Fitting a Nanobody to a Peroxide Stress Response Regulator

A surface that mixes charged and nonpolar side chains poses a chemical problem: a binder must cover the nonpolar parts while compensating the polar groups it takes out of water. The target here, a Fur family peroxide stress response regulator from Bacillota, presented such a site, with a helix bearing both acidic and basic residues beside loops containing aspartates. Nothing was measured in the laboratory; every structure and outcome came from computational prediction.

Target sequence: MTKTRYSKQRELIYENLKARCDHPTAEIIYTELKKDNPSLSLGTVYRNLNFLADAKMIRKLDVGQTIVHFDADLSAHHHFICNECQQVYDIFYNDEIISNDAQRQTDHRIEKTDLVFSGTCKNCLKN

Starting nanobody sequence: QVQLVESGGGLVQAGGSLRLSCGASGTTFIVNTMGWYRQASGKQRELVASISLSGYAKYADSVKGRFTISRDNAKNTVYLQMNSLKPEDTAVYYCKAYLVTFSGGYDYWGQGTQVTVSS

A model of the two together, with the target as the first chain:
């Protein structure tokens, strides 16, 4: 039935994203999965990634209006974006001090801290 | 359904090393967060180390610099390399796995493995 087949494609997309650390775009996931799943469309990949993001099972790393990247790791960690090659990297920085300082300066309850760094990655620096 | 199997515990002299392993079976899903907890006799269970899906590790202050957590997502397996062991590290070590499926998130625990560090 449609529900069973739809759940299968969502599982494939979710498990592909969980198996990697390169923060892929929807097109990268599609290209990889299409090889063994000829009925898979890019539209289906996009819809399932958006579903997973809305369900809070993955993160949408929207760092501008041109390219959306996805990350299945929901842990409290941060990202670095290379301005030269556009690769997204994990940064494992403990933001506790910064977040606590910010909390002392506001009556809002801070529930999440997301830091995004940008610059030139180690691979581009070697050039 | 999901089962965690620990191995690698035992008796070791102070200053020695052990490597714990824990494999998750009974699921086709890659486990989201994996970790190690320990419970010494008469004490509460405490976090030793955890590792996120992408490899972000957290450590208890008492083990930083001595213990290293790692994982192999293809095998759904987590490891704990324990170096420079102290008598205070003596405890039952439990593997924990946090798995998210389309029906929700679930915690699973291993049965524990004894680590004893003699002085």
């Amino acid at each position: 039935m449609t529900k069973t087949r739809y759940s299968k494609q969502r599982e494939l997309i979710y498990e592909n994203l969980k198996a990697r650390c390169d923060h892929p775009t929807a097109e990268i996931i599609y290209t990889e999965l299409k090889k063994d799943n000829p009925s898979l469309s890019l539209g289906t990949v996009y819809r399932n990634l958006n579903f997973l993001a809305d369900a809070k099972m993955i993160r949408k790393l929207d760092v501008g209006q041109t390219i959306v990247h996805f990350d299945a790791d929901l842990s409290a960690h941060h990202h670095f974006i290379c301005n030269e090659c556009q690769q997204v990297y994990d940064i494992f920085y403990n933001d506790e001090i910064i977040s606590n300082d910010a909390q002392r300066q506001t009556d809002h309850r801070i529930e999440k801290t997301d830091l995004v760094f940008s610059g030139t990655c180690k691979n581009c620096l070697k050039n | 359904q999901v089962q965690l199997v620990e191995s690698g515990g035992g008796l070791v002299q102070a200053g020695g090393s052990l490597r714990l392993s824990c494999g998750a079976s009974g699921t086709t899903f890659i486990v989201n967060t994996m970790g190690w907890y320990r419970q010494a006799s008469g004490k509460q269970r405490e976090l030793v180390a955890s590792i996120s899906l992408s490899g972000y590790a957290k450590y208890a202050d008492s083990v930083k610099g001595r213990f290293t957590i790692s994982r192999d997502n293809a095998k759904n397996t987590v490891y704990l390399q324990m170096n420079s062991l102290k008598p205070e590290d003596t405890a039952v070590y439990y593997c924990k796995a946090y798995l998210v499926t389309f029906s929700g998130g679930y915690d699973y625990w291993g049965q524990g493995t004894q680590v004893t560090v003699s002085s």

Residues are numbered sequentially along each chain, without an antibody numbering scheme. In the starting model, the nanobody's CDR1 loop lay against the helix. Its Phe29 rested on target Glu11, Tyr14 and Glu15, the backbone of Ile30 hydrogen-bonded to target Glu15 and Lys18, and Asn32 bonded to target Tyr14. In CDR2, Ser52, Leu53 and Ser54 gathered around target Asp73, while Val100 and Phe102 of CDR3 reached target Met57. Each round mutated the nanobody and compared the result with the parent sequence, meaning the best design up to that point.

In round 1, Tyr56Gln in CDR2 gave a poorer predicted binder. The tyrosine had packed against target Phe92, and the variant could not be placed reliably on the target. Loss of contact between aromatic side chains may have been the cost.

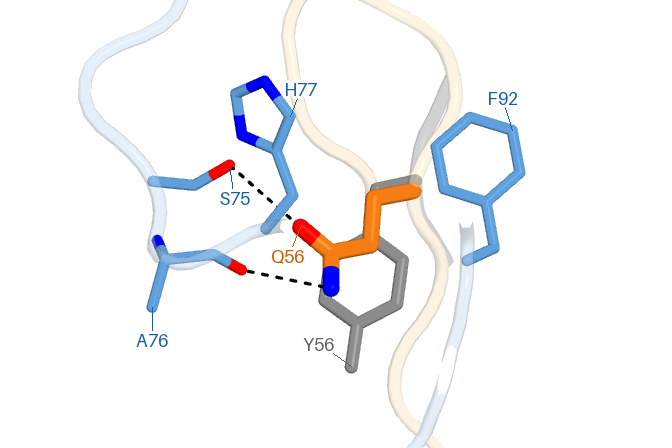
Tyr56Gln near target Ser75, Ala76, His77 and Phe92, with the old side chain in gray, the new one in orange and target residues in blue. Dashes in these pictures mark polar contacts in a single prediction; a bond that most other predictions lack is treated as absent in the text.

Round 2 introduced Phe29Asp/Leu53Gln/Gly55Arg, and computed binding went down sharply. Phe29 had covered part of the helix, Leu53 had rested on target Lys18, Ala72 and Asp73, and Gly55 had only grazed the surface. No dependable complex emerged. An aspartate might have been repelled by target Glu11 and Glu15, but the three effects could not be separated.

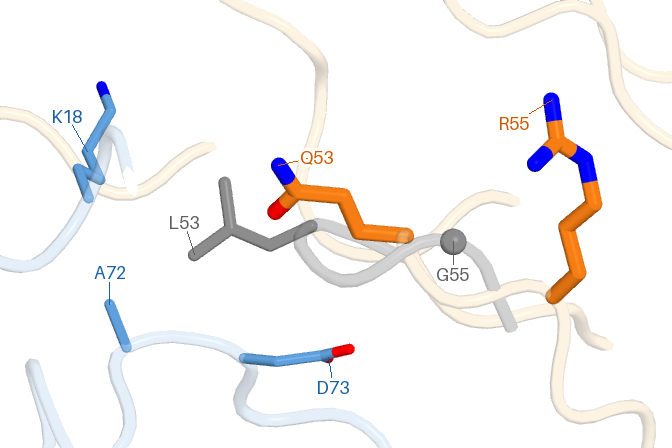
Leu53Gln and Gly55Arg beside target Lys18, Ala72 and Asp73.

Phe29Leu/Ser54His/Tyr56Gln, in round 3, ranked far better and became the parent sequence. Leu29 still touched target Glu11 and Glu15, though no longer Tyr14. Whereas Ser54 had engaged only target Asp73, His54 kept the backbone hydrogen bond to that residue, added packing against Cys21, His23 and Asp90, and hydrogen-bonded to Asp71, Asp90 and the backbone of Arg20. Gln56 stayed against target Phe92 and bonded to Ser75 and the Ala76 backbone.

Histidine reaches farther than serine and can both donate and accept hydrogen bonds, which plausibly suited these acidic loops. This round alone could not assign the credit, but it showed that a mutation computed to be unfavorable by itself, Tyr56Gln, could belong to a favorable combination.

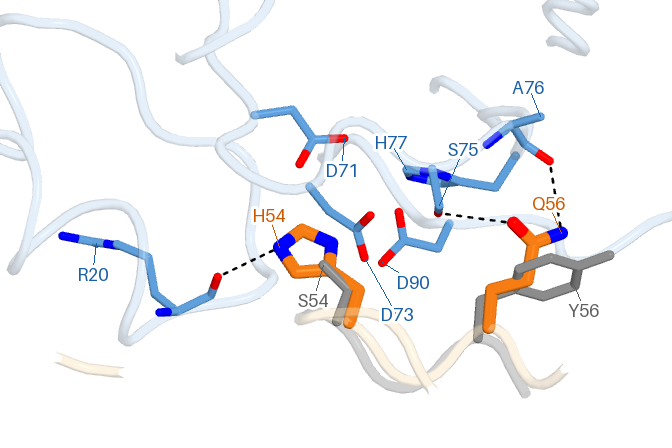
Ser54His and Tyr56Gln among target Arg20, Asp71, Asp73, Ser75, Ala76 and Asp90.

In round 4, Thr28Ser/Leu29Phe/Leu99Pro was computed to be strongly unfavorable. Thr28 and Leu99 had merely brushed target Glu15 and Lys18, respectively, while Leu29 had packed against the helix glutamates. The variant's placement was uncertain. Proline restricts the backbone and may have distorted CDR3, although either CDR1 mutation could also have contributed.

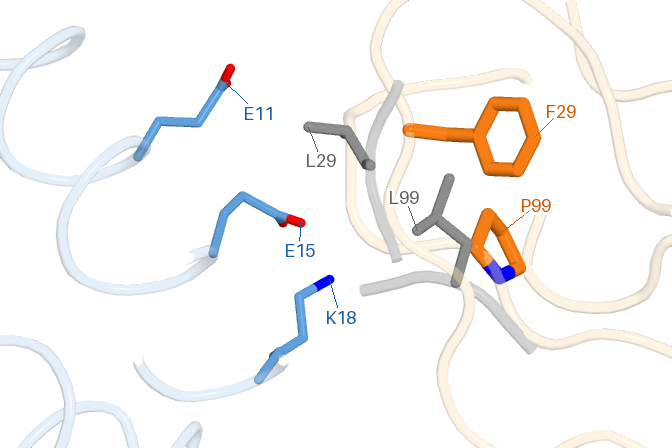
Leu29Phe and Leu99Pro laid onto the earlier pose, with target Glu11, Glu15 and Lys18.

Round 5, Ser52Leu/His54Ser/Gln56Ile, produced a much poorer predicted binder. Ser52 had hydrogen-bonded to target Asp73 and Ser75, alongside the polar contacts of His54 and Gln56. Leucine and isoleucine side chains cannot form such bonds, and serine lacks histidine's reach. The CDR2 network was probably disrupted, though there was no reliable structure to confirm it.

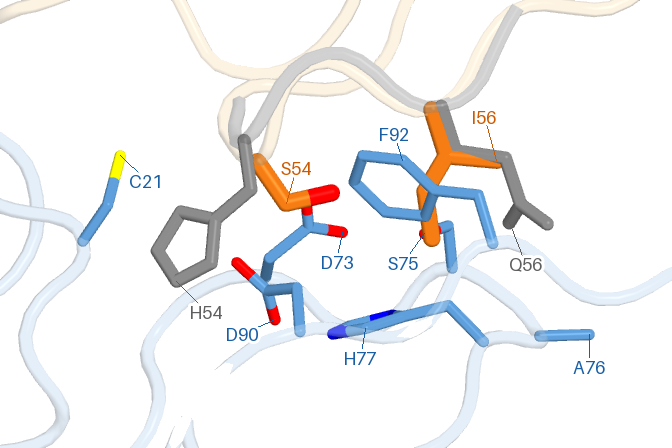
His54Ser and Gln56Ile laid onto the earlier pose, near target Cys21, Asp73, Ser75, Asp90 and Phe92.

With Leu29Ile/Ile30Val/Leu53His in round 6, the design ranked far worse. In the parent sequence, these residues had supplied nonpolar packing, with Ile30 and Leu53 both against target Lys18. The variant found no well-defined position. Altered branching, a shorter side chain and a polar ring could each have spoiled the fit.

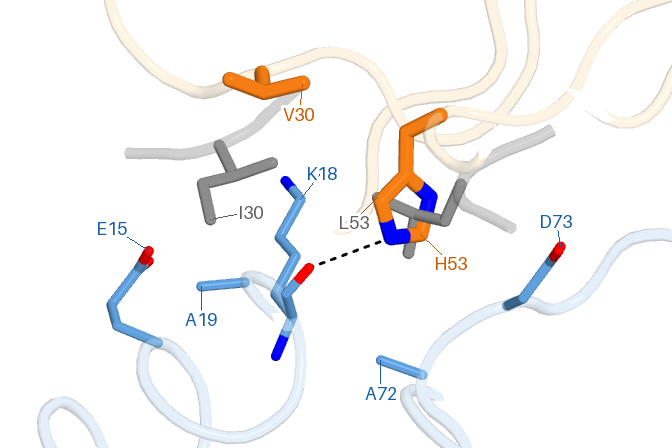
Leu53His and Ile30Val with target Glu15, Lys18, Ala19, Ala72 and Asp73.

Round 7 tested Ile30Lys alone, and computed binding fell steeply. Isoleucine had lain against target Lys18 and Ala19 while its backbone bonded to the helix. The new complex was too uncertain to interpret, but a positive charge beside Lys18 was a likely liability.

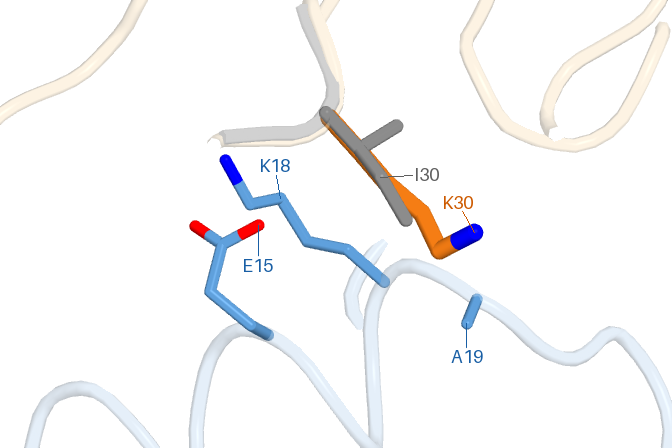
Ile30Lys laid onto the earlier pose, beside target Glu15, Lys18 and Ala19.

The Ile30Asp variant of round 8 was expected to be a weaker binder. Aspartate formed a salt bridge with target Lys18 and a hydrogen bond to Tyr14, but sat close to the like charge of Glu15. The nanobody shifted: Leu29 left the helix glutamates, and Asn32 exchanged its bond to target Tyr14 for bonds to the backbones of Ala72 and Leu74. With both an acid and a base nearby, either charge at position 30 could meet repulsion, which may explain the preference for isoleucine.

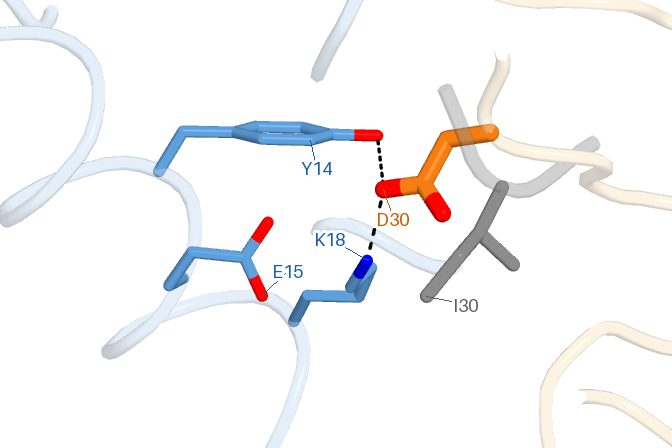
Ile30Asp with target Tyr14, Glu15 and Lys18, the old binder laid onto the new pose.

In round 9, Phe102Leu in CDR3 gave a better predicted binder and was carried forward. Phenylalanine had touched target Arg10, Glu11, Leu52 and Met57. Leucine kept Arg10 and Glu11, gave up the other two and reached Ser7, while the backbone of nanobody Val100 gained a hydrogen bond to target Lys18. The smaller side chain may have let the loop settle more closely against the helix.

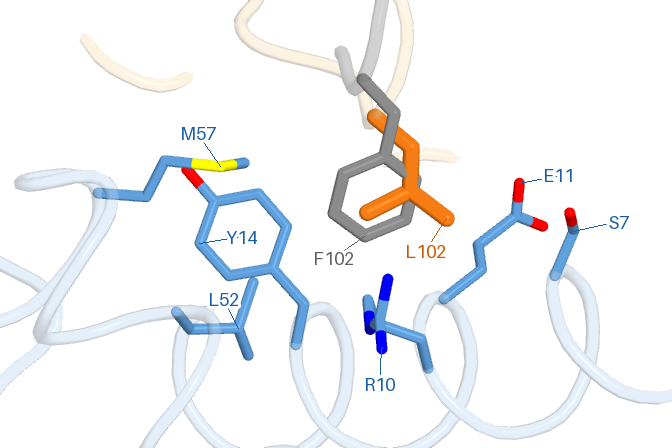
Phe102Leu among target Ser7, Arg10, Glu11, Tyr14, Leu52 and Met57.

Asn32Tyr, in round 10, ranked far worse. In the parent sequence, this CDR1 asparagine had hydrogen-bonded to target Tyr14 and Lys18. No trustworthy arrangement was found for the variant, perhaps because a bulky ring could not fit where the compact amide had been.

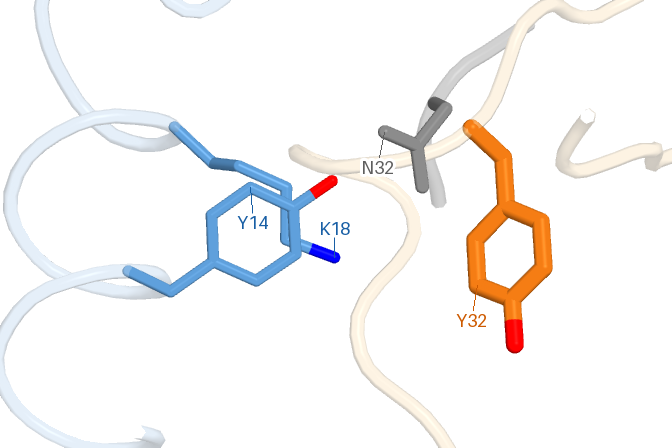
Asn32Tyr laid onto the earlier pose, next to target Tyr14 and Lys18.

Round 11 combined Leu29Trp/Ile30Val/Ser52Asp and was computed to be highly unfavorable. Leu29 and Ile30 had packed along the helix, and Ser52 had bonded to target Asp73. An aspartate facing Asp73 would invite repulsion, and the CDR1 mutations changed side-chain size in both directions. Without a credible model of the complex, the cause remained unresolved.

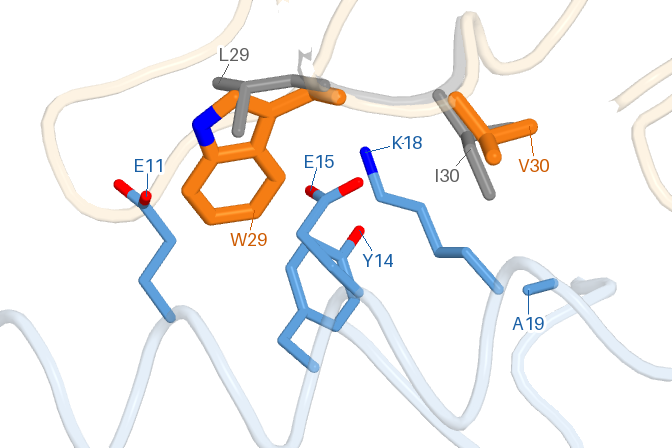
Ile30Val and Leu29Trp laid onto the earlier pose, along target Glu11, Tyr14, Glu15, Lys18 and Ala19.

After Leu29Asn/Ile30Trp/His54Leu in round 12, computed binding dropped greatly. Leucine could not reproduce the histidine's hydrogen bonds to target Asp90 and the Arg20 backbone, while polar asparagine and bulky tryptophan replaced the aliphatic residues on the helix. Any of these might have mattered, and the variant had no reliable pose.

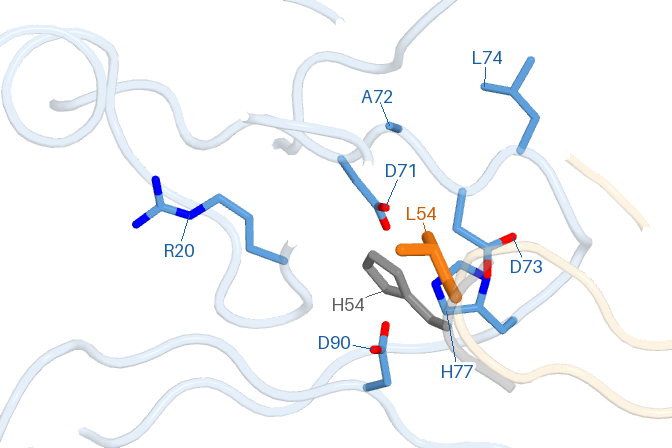
His54Leu laid onto the earlier pose, near target Arg20, Asp71, Asp73 and Asp90.

In round 13, Gly105Ser ranked better and joined the parent sequence. Neither residue at this CDR3 position made a persistent contact with the target, so the contacts did not explain the gain. Serine is less flexible than glycine and might have steadied the loop.

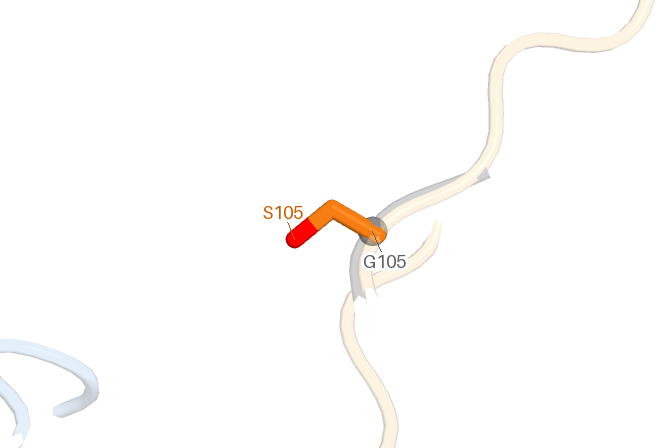
Gly105Ser, with no target residue close enough to be drawn.

Round 14, Leu53Ile, yielded a poorer predicted binder. Isoleucine still packed against target Lys18 and Asp73, but lost the contact with Ala72 and the backbone hydrogen bond to Asp73. Its neighbor His54 also lost its contacts with target His23 and Asp90. Because the two side chains are isomers, the result suggested that shape mattered, with branching nearer the backbone disturbing CDR2.

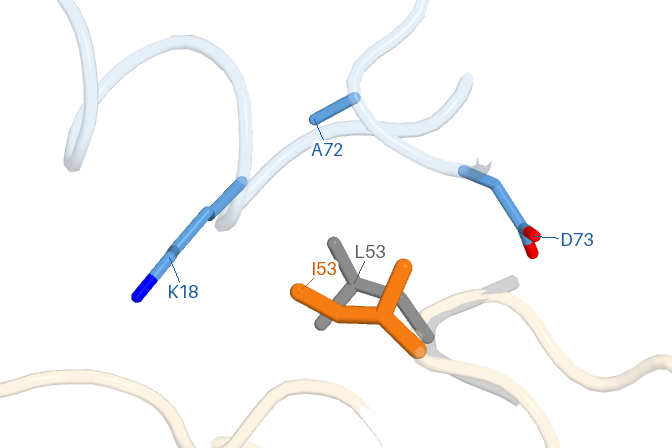
Leu53Ile beside target Lys18, Ala72 and Asp73.

His54Ser, in round 15, lowered computed binding. Serine hydrogen-bonded to target Asp73 and touched Phe92, but did not reach Arg20, Cys21, His23 or Asp90. Leu53 also lost its backbone bond to target Asp73, and Gln56 its packing on target Ser75. This reversal isolated one mutation from round 3 and supported a contribution from histidine itself, probably through its wider reach.

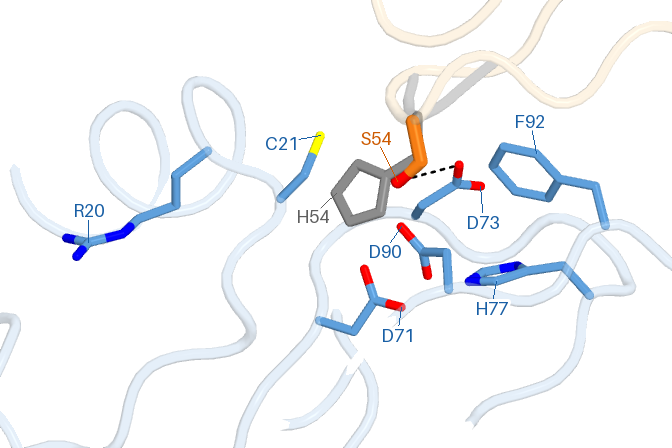
His54Ser among target Arg20, Cys21, Asp73, Asp90 and Phe92.

The best design overall was the parent sequence established in round 13, carrying Phe29Leu/Ser54His/Tyr56Gln/Phe102Leu/Gly105Ser. It was a far better predicted binder than the starting nanobody, and its interface was modeled with confidence.

Final nanobody sequence: QVQLVESGGGLVQAGGSLRLSCGASGTTLIVNTMGWYRQASGKQRELVASISLHGQAKYADSVKGRFTISRDNAKNTVYLQMNSLKPEDTAVYYCKAYLVTLSGSYDYWGQGTQVTVSS

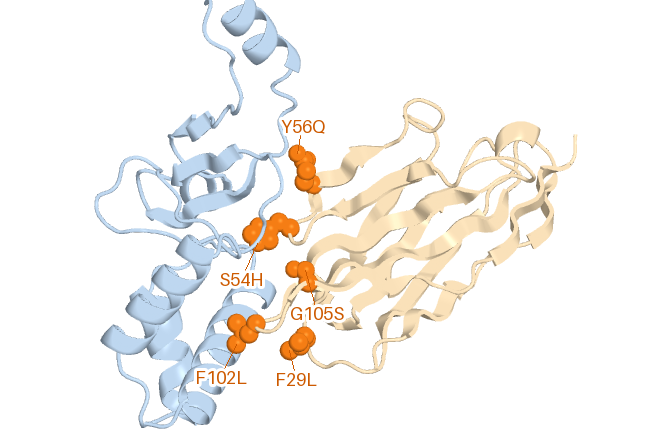
The whole final complex, with the target in pale blue, the nanobody in pale orange and side chains that differ from the start as orange spheres.

Along the target's helix, the predictions favored medium-sized aliphatic side chains on the nanobody: Ile30 against Lys18 and Ala19, Leu102 against Arg10 and Glu11, and Leu29 against Glu11 and Glu15, although position 29 was never changed alone. They also favored the compact Asn32 as a partner for target Tyr14. At the target's acidic loops, they favored Leu53 on Ala72 and Asp73, and His54 spanning Asp73, Asp90 and the Arg20 backbone. Ser52 and Gln56 completed that polar network, with Gln56 succeeding only in combination, and Ser105 helped without steady contact.

The predictions argued against a charge at position 30, a large ring at 32, a beta-branched replacement at 53 and a short side chain at 54. Less certainly, because the evidence came from combined mutations, they also discouraged bulky aromatics at 29 and 30, proline at 99, and acidic or nonpolar replacements for the hydrogen-bonding side chains of CDR2.